The target was phosphoglycerate mutase from Alphaproteobacteria.

Target sequence: MDMMLEQRVIAGHPIFLVRHGQTEWNVAARCQGQLDSDLTERGRAQADQVGVILKRLMADIPEWRDKVRLVSSPLGRTQETTRIINRHLDLPVTLDARLAEVSFGDWEGMTRAEIEAANPWLADHGPHGWQFHAPNGERYAGVRDRLLAFVAEVDRPTIAISHGMSGRILRAHYAGLDQETACRLPVPQDRVFRLSRAGVEEVA

Starting nanobody, numbered sequentially along the chain: QVQLQESGGGLVQPGGSLRLSCAASGDVLSILKMGWYRQSPGKQRELVATILSDGVTGHVYSVKGRFTISRENAKNAWYLQMNSLKPEDTGVYYCHAVIRGSPASWGQGTQVTVSS

Predicted complex (target, then binder):
């Protein structure tokens, strides 16, 4: 019995969830939420690889080719990732702020070491979920709620370009996982996840 | 403790420029990061730009290429140069400091209005 599953909002159509390619701040291990950081050359290659994967998926399901939507977070790194992917797909792009990354507030731009200098207790925190302690940042439930508002409006097969932590939250929702487990999920930048009533499936 | 005082706000036409200043006093050597937030009418306060003590800067995408955060060490002052201003940049701008071992410090805000 799990009363925590109060009405799992699941779209009636699959969502193909993608994380943006590697950025300069991913390489520097800087906490990255709403602030902008450019894609690396590797990040651009990852985006191109995802474009190839998505093109193959669309070819394998011809009835989706004319119906699929491409929706991107409005942040700079996701828009550039989307532009590269879209060289393969040539679809109209819609921006949706509900797909944006978790805001990490006071901690944006800082490394964990720098954050620990301001917050010594963090030295004893494990490697997962510490970001949700950020002053003036978003909390897990608030981000989940805006992501589910997006899900509730999905009316066709949808490619959604989003971020690491936002992606964990949405995948955890579809898989019935709690926040602690969500924060441990891998966040690859060259993969596609299919979200459906069957749960979460990595599509190579 | 760190005290912050903003200045430089005002009324400007679309396409114009403003330079915001933030003067810090008190334990300024404890500042790890300075930033600017803004609050538009009817919206929550949002991060605009930040500069860390080592000089690394970051800006939100909507201001990239238009706004530049900088620091003048001799004066314990930080600046937000705002160019190509748009009506959606209207709001109260707050200077903000992340401080070693202490709660963050906020200025009291300076109004920026972009209107024809």
């Amino acid at each position: 019995m799990d009363m925590m599953l109060e009405q799992r909002v699941i779209a009636g159509h699959p969502i193909f969830l993608v994380r943006h390619g590697q950025t300069e701040w991913n390489v520097a291990a800087r906490c990255q939420g709403q602030l902008d950081s450019d894609l690396t050359e590797r990040g651009r290659a990852q985006a191109d690889q995802v474009g190839v994967i998505l093109k193959r998926l669309m070819a394998d399901i011809p009835e989706w080719r004319d119906k699929v939507r491409l929706v991107s977070s409005p942040l700079g790194r996701t828009q550039e990732t989307t532009r590269i992917i879209n060289r393969h797909l040539d679809l109209p792009v819609t921006l949706d702020a509900r797909l944006a990354e978790v805001s990490f507030g006071d901690w944006e731009g800082m490394t964990r070491a720098e954050i620990e200098a301001a917050n010594p207790w963090l030295a004893d925190h494990g490697p997962h979920g510490w970001q949700f302690h950020a002053p003036n940042g978003e909390r897990y439930a608030g981000v989940r709620d805006r992501l589910l508002a997006f899900v509730a409006e999905v009316d066709r097969p949808t490619i959604a370009i989003s971020h690491g932590m936002s992606g964990r939250i949405l995948r955890a929702h579809y898989a019935g996982l709690d926040q602690e487990t969500a924060c441990r999920l891998p966040v690859p930048q060259d993969r596609v996840f299919r979200l459906s009533r069957a749960g979460v499936e990595e599509v190579a | 403790q760190v005290q912050l005082q903003e200045s430089g706000g005002g009324l400007v036409q679309p396409g114009g420029s403003l330079r915001l200043s933030c003067a810090a006093s008190g334990d300024v050597l404890s500042i790890l990061k300075m930033g600017w937030y803004r609050q538009s009418p009817g919206k929550q306060r949002e991060l605009v730009a930040t500069i860390l003590s080592d000089g690394v800067t970051g800006h939100v995408y909507s201001v990239k290429g238009r706004f530049t955060i900088s620091r003048e060490n001799a004066k314990n002052a930080w600046y937000l140069q705002m160019n190509s201003l748009k009506p959606e940049d209207t709001g109260v701008y707050y200077c903000h400091a992340v401080i070693r071992g202490s709660p963050a410090s906020w200025g009291q805000g300076t109004q920026v209005t972009v209107s024809s």

All structures and changes in binding described here were computed, not measured.

## Design 1: L52F

Replacing L52 in the nanobody's CDR2 with phenylalanine gave a design that ranked worse than the starting template. The ring lay against target G109 and M110, as leucine had, so its extra bulk found no new partner. In the binder's framework, V60 lost touch with target Q34, and K64 lost its salt bridge to target D36.

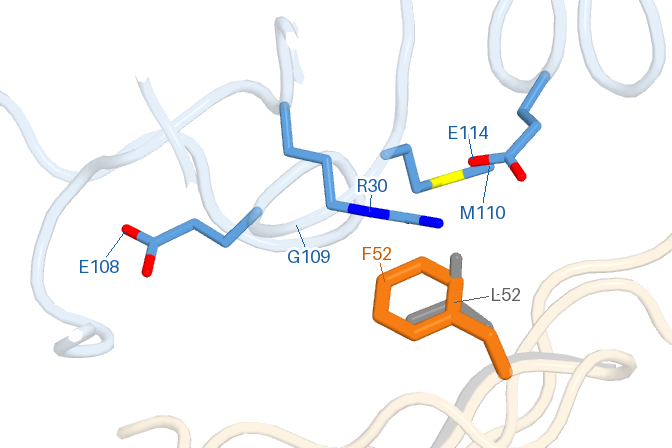
L52F near target G109 and M110, with the old side chain in gray, the new one in orange and target residues in blue. Each close-up shows one of several predicted models, with close polar atoms joined by dashes; the text goes by what most predictions agree on, which may be fewer bonds.

## Design 2: H59V

H59V, also in CDR2, left the ranking about where it was. Histidine and valine both made a backbone-to-backbone hydrogen bond with target D36. Such a bond needs no particular side chain, which probably explains the tolerance.

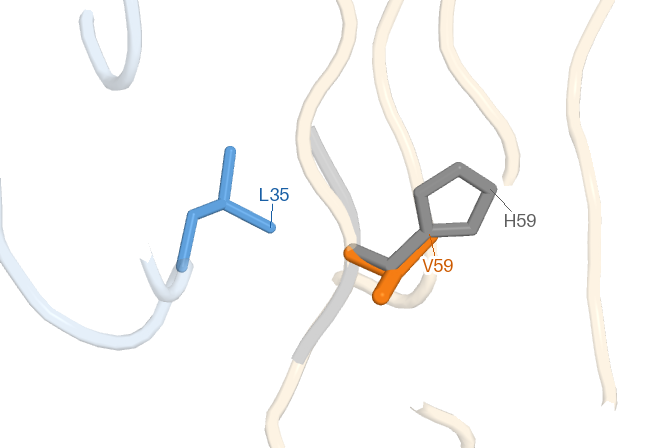
H59V beside target L35.

## Design 3: G101A

The CDR3 replacement G101A ranked better and became the template. Glycine had only grazed target A117 and A118, whereas alanine formed a backbone hydrogen bond with A117 and rested against P120. Its methyl group may have steadied the loop against this helical patch. Elsewhere, binder Y61 reached target L75, and binder K64 lost its bridge to D36.

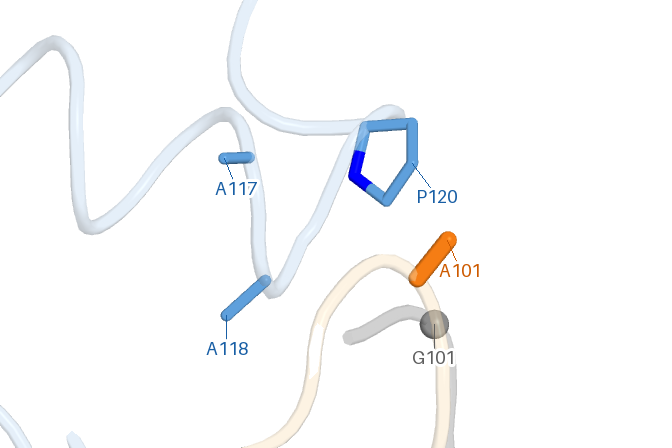
G101A with target A117, A118 and P120.

## Design 4: D54Q

With D54Q in CDR2, the design ranked about level with the template. Aspartate had formed a salt bridge with target R30 while sitting near the like charge of target E114. Neutral glutamine gave up the bridge and hydrogen-bonded to E114 instead, so the loss and gain may have canceled.

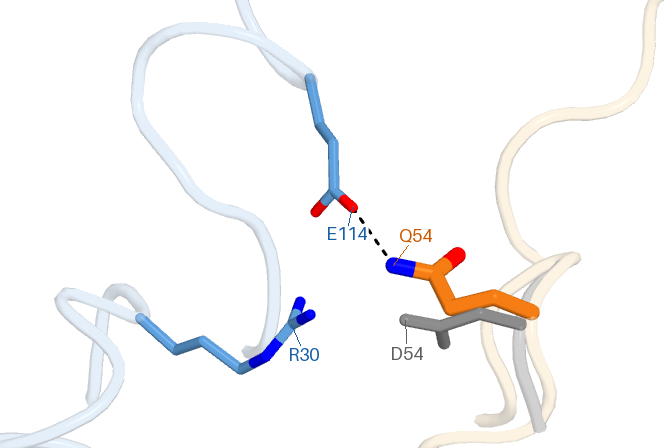
D54Q with target R30 and E114.

## Design 5: T50V

T50V in CDR2 ranked better and was carried forward. Both residues leaned on target L35. Valine has nearly the shape of threonine, with a methyl in place of the hydroxyl, and so probably made a better neighbor for that nonpolar leucine. The improvement came even though binder Y37 lost a hydrogen bond to the backbone of target D106.

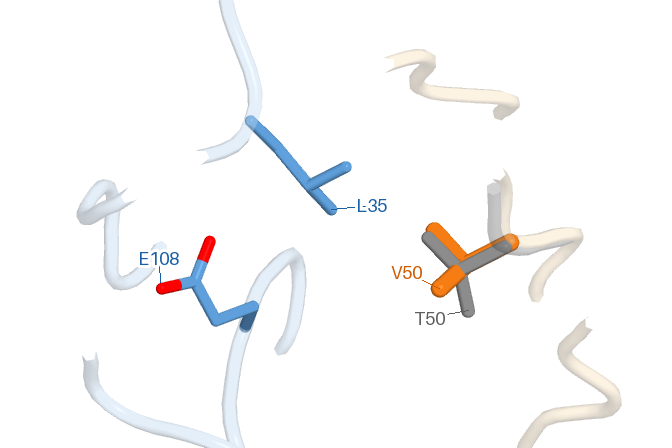
T50V near target L35 and E108.

## Design 6: H59I

Isoleucine at CDR2 position 59, H59I, made no real difference to the ranking. The backbone hydrogen bond to target D36 survived, as it had with valine, again suggesting that the main chain did the work here.

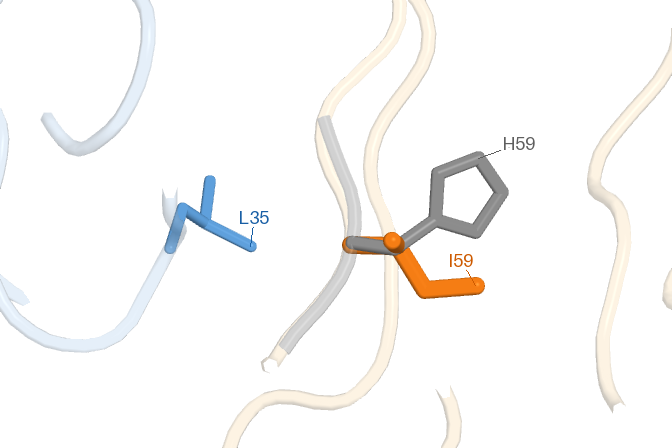
H59I beside target L35.

## Design 7: A101Y

The design carrying A101Y in CDR3 ranked worse. In the template, alanine made backbone hydrogen bonds with target A117 and A118 and touched P120. Tyrosine lay against A117 and P120 but lost those bonds. Its large ring may have kept the loop from approaching closely enough, and alanine stayed.

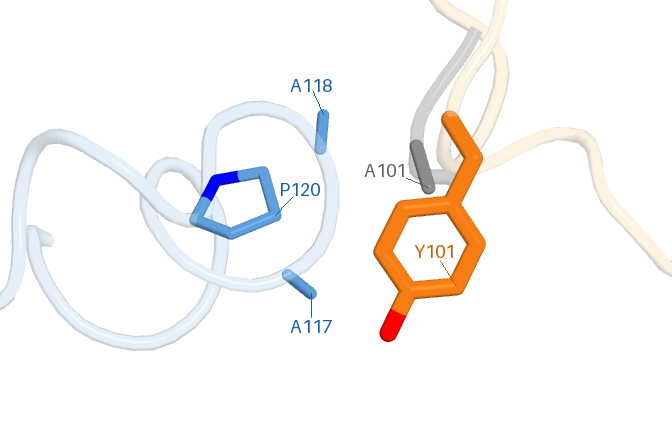
A101Y with target A117, A118 and P120.

## Design 8: L52F

Tried on the template that now held A101 and V50, L52F again ranked worse. Phenylalanine kept leucine's contacts with target G109 and M110, and this time nothing was lost elsewhere. The contacts did not explain the drop, though a rigid ring may fit this CDR2 site less well than leucine.

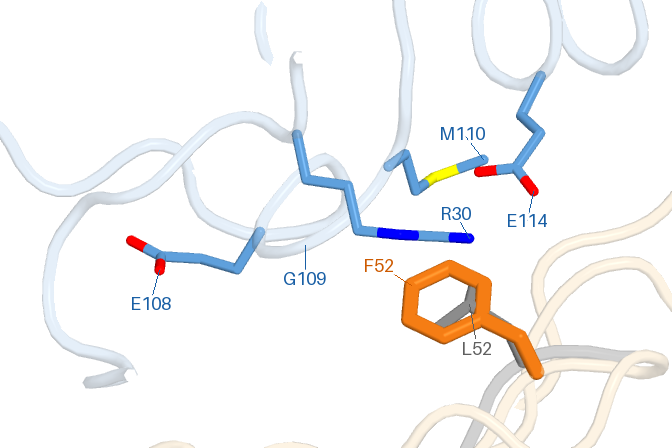
L52F near target G109, M110 and E114.

## Design 9: L32V

A worse ranking followed L32V in CDR1. Leucine had spanned a nonpolar patch formed by target M110, A117 and A118, while valine only brushed M110 and A118. One carbon shorter, it seemed to lack the reach to cover that surface.

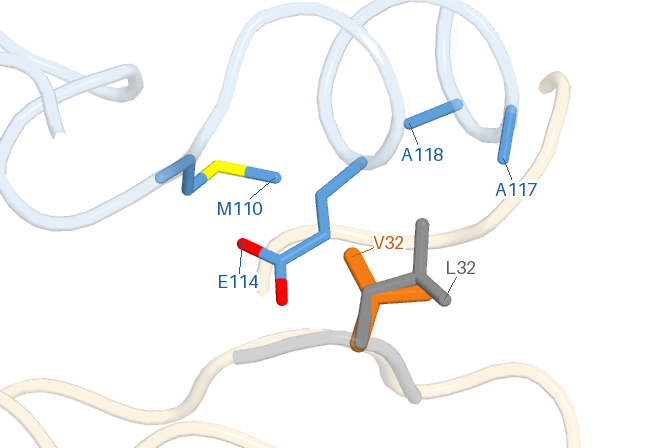
L32V with target M110, E114, A117 and A118.

## Design 10: G58Q

G58Q gave this CDR2 position a side chain, and the design ranked worse. Glycine had hardly met target W25 and L35; glutamine pressed against both and hydrogen-bonded to the backbone of D36.

Other contacts shifted too. Binder Y37 gained contacts with target D106 and N136, binder L52 traded target M110 for W25, and binder V56 left target R30. Binder D54 also moved clear of target E114. Making room for glutamine may have displaced CDR2 at a cost greater than these gains.

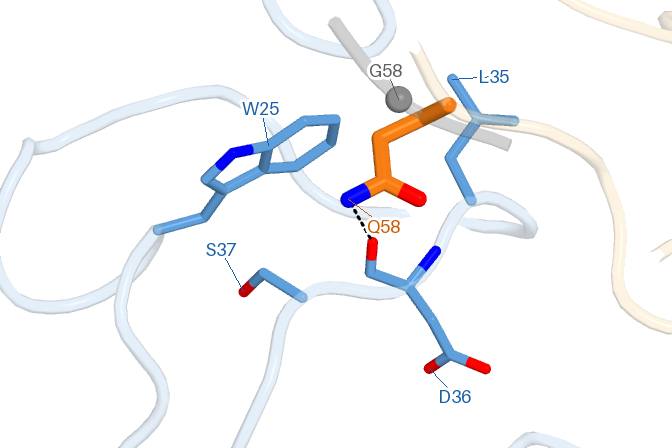
G58Q with target W25, L35, D36 and S37.

## Design 11: K33R

Swapping lysine for arginine in CDR1, K33R, produced a design that ranked better and took over as the template. Lysine had hydrogen-bonded to the backbone of target D106 and E108 and lain against M110. Arginine kept all of this, added a bond to the backbone of G105 and nestled against D106.

Its broad guanidinium group can donate hydrogen bonds in several directions, which likely suited the carbonyls of this target loop. Binder Y37 also regained its bond to the D106 backbone and touched target N136.

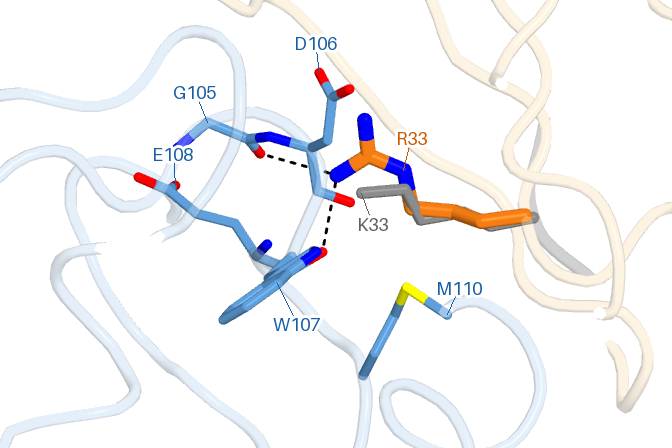
K33R with target G105, D106, W107, E108 and M110.

## Design 12: V50R

V50R in CDR2 ranked far worse than the template. Valine had simply touched target L35, while arginine also reached W25 and G109 and hydrogen-bonded to the backbone of E108 and G109.

However, binder R33 lost its own bond to E108, binder L32 left target M110, and binder Y37 left target N136. A long, charged side chain at this compact site probably crowded its neighbors and competed with R33 for the same loop.

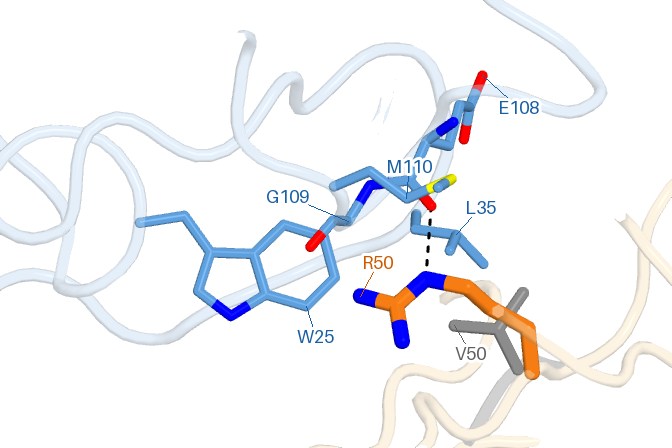
V50R with target W25, L35, E108, G109 and M110.

## Design 13: V28I

The ranking hardly moved with V28I in CDR1. Neither side chain made lasting contact with the target, so the extra carbon had little to act on. Binder Y61 picked up a contact with target L75, to no evident benefit.

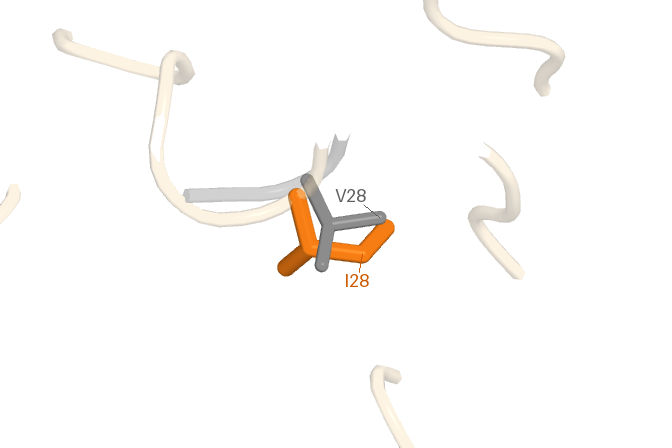
V28I, with no target residue close enough to be drawn.

## Design 14: H96Y

Putting tyrosine at the base of CDR3, H96Y, ranked far worse. Histidine had both touched target D106 and hydrogen-bonded to it, and tyrosine kept only the touch. The compact imidazole apparently held a polar group just where the aspartate needed it, a geometry the longer tyrosine could not match.

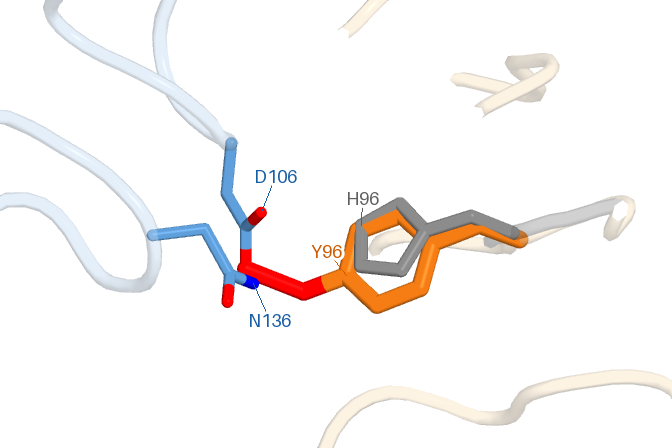
H96Y near target D106 and N136.

## Design 15: R100M

R100M in CDR3 ranked much the same as the template. Arginine had rested against target A117 without forming a salt bridge, and methionine merely skimmed A117 and A118. Neither the charge nor the closer contact seemed to contribute much.

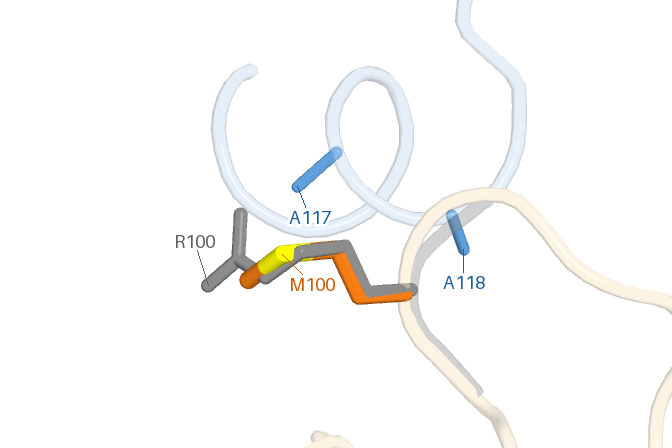
R100M beside target A117 and A118.

## Design 16: L32T

Threonine at CDR1 position 32, L32T, ranked worse. Of leucine's contacts with target M110, A117 and A118, only a faint one with M110 remained. Binder Y37 and H96 also lost hydrogen bonds to target D106, and Y37 parted from target N136. Like valine, threonine was probably too short for the patch, and it was more polar as well.

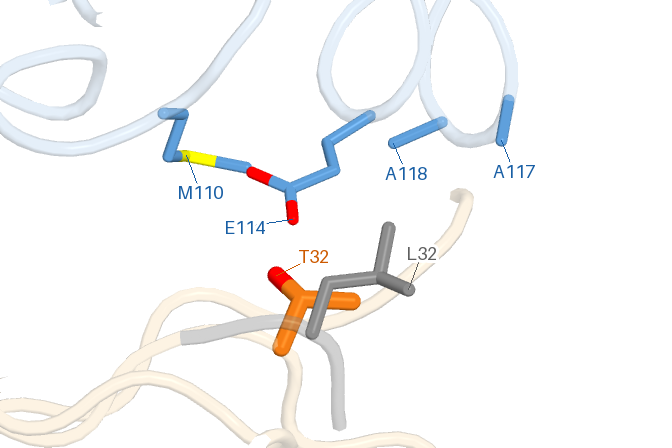
L32T with target M110, E114, A117 and A118.

## Design 17: D54N

The CDR2 replacement D54N ranked neither better nor worse. Asparagine stayed only loosely in touch with target R30 and E114, shedding both the salt bridge and the like-charge pairing. Binder L32 also slipped off target M110. As with glutamine, the attraction lost may have been offset by the repulsion relieved.

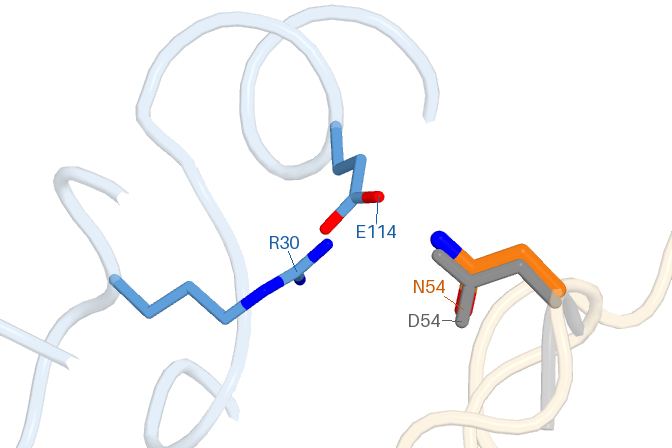
D54N with target R30 and E114.

## Design 18: D54V

D54V, a nonpolar replacement at the same CDR2 site, ranked about even with the template. Valine made only glancing contact with target R30 and E114, and binder L52 lost touch with target G109. Since glutamine, asparagine and valine all fared like aspartate, its salt bridge to R30 appeared to offer little net benefit so close to E114.

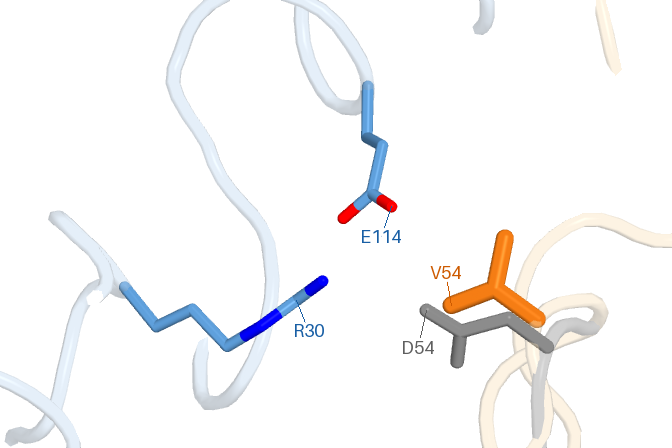
D54V with target R30 and E114.

## What the target wants from a binder

The best design was the template reached with design 11, combining K33R, T50V and G101A. It ranked far better than the starting nanobody, and its interface was predicted with confidence.

Final sequence: QVQLQESGGGLVQPGGSLRLSCAASGDVLSILRMGWYRQSPGKQRELVAVILSDGVTGHVYSVKGRFTISRENAKNAWYLQMNSLKPEDTGVYYCHAVIRASPASWGQGTQVTVSS

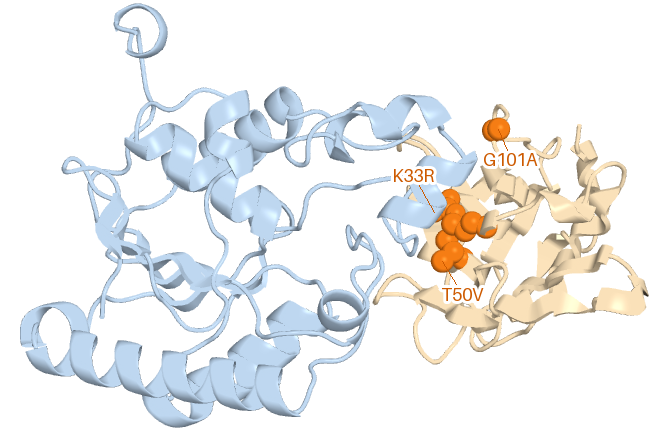
The final complex, with the target in pale blue, the binder in pale orange and the side chains that differ from the start as orange spheres.

The predictions favored well-placed hydrogen bonding to the target loop from G105 to E108. Arginine at binder position 33 engaged its backbone, while histidine at 96 bonded to D106, supported by binder Y37.

Around that polar center, they favored nonpolar side chains of closely matched size. These were leucine at binder position 32 to span target M110, A117 and A118, valine at 50 against L35, leucine at 52 against G109 and M110, and alanine at 101 to let the backbone meet A117. Binder positions 28, 54, 59 and 100 tolerated the replacements tried but gained nothing from them.

The changes to avoid, by these predictions, were shortening binder L32, putting aromatic rings at 52 or 101 or tyrosine at 96, and introducing arginine at 50 or glutamine at 58. Those last two made new contacts and still ranked worse, which suggested that this target rewards additions only when they leave the existing fit largely intact.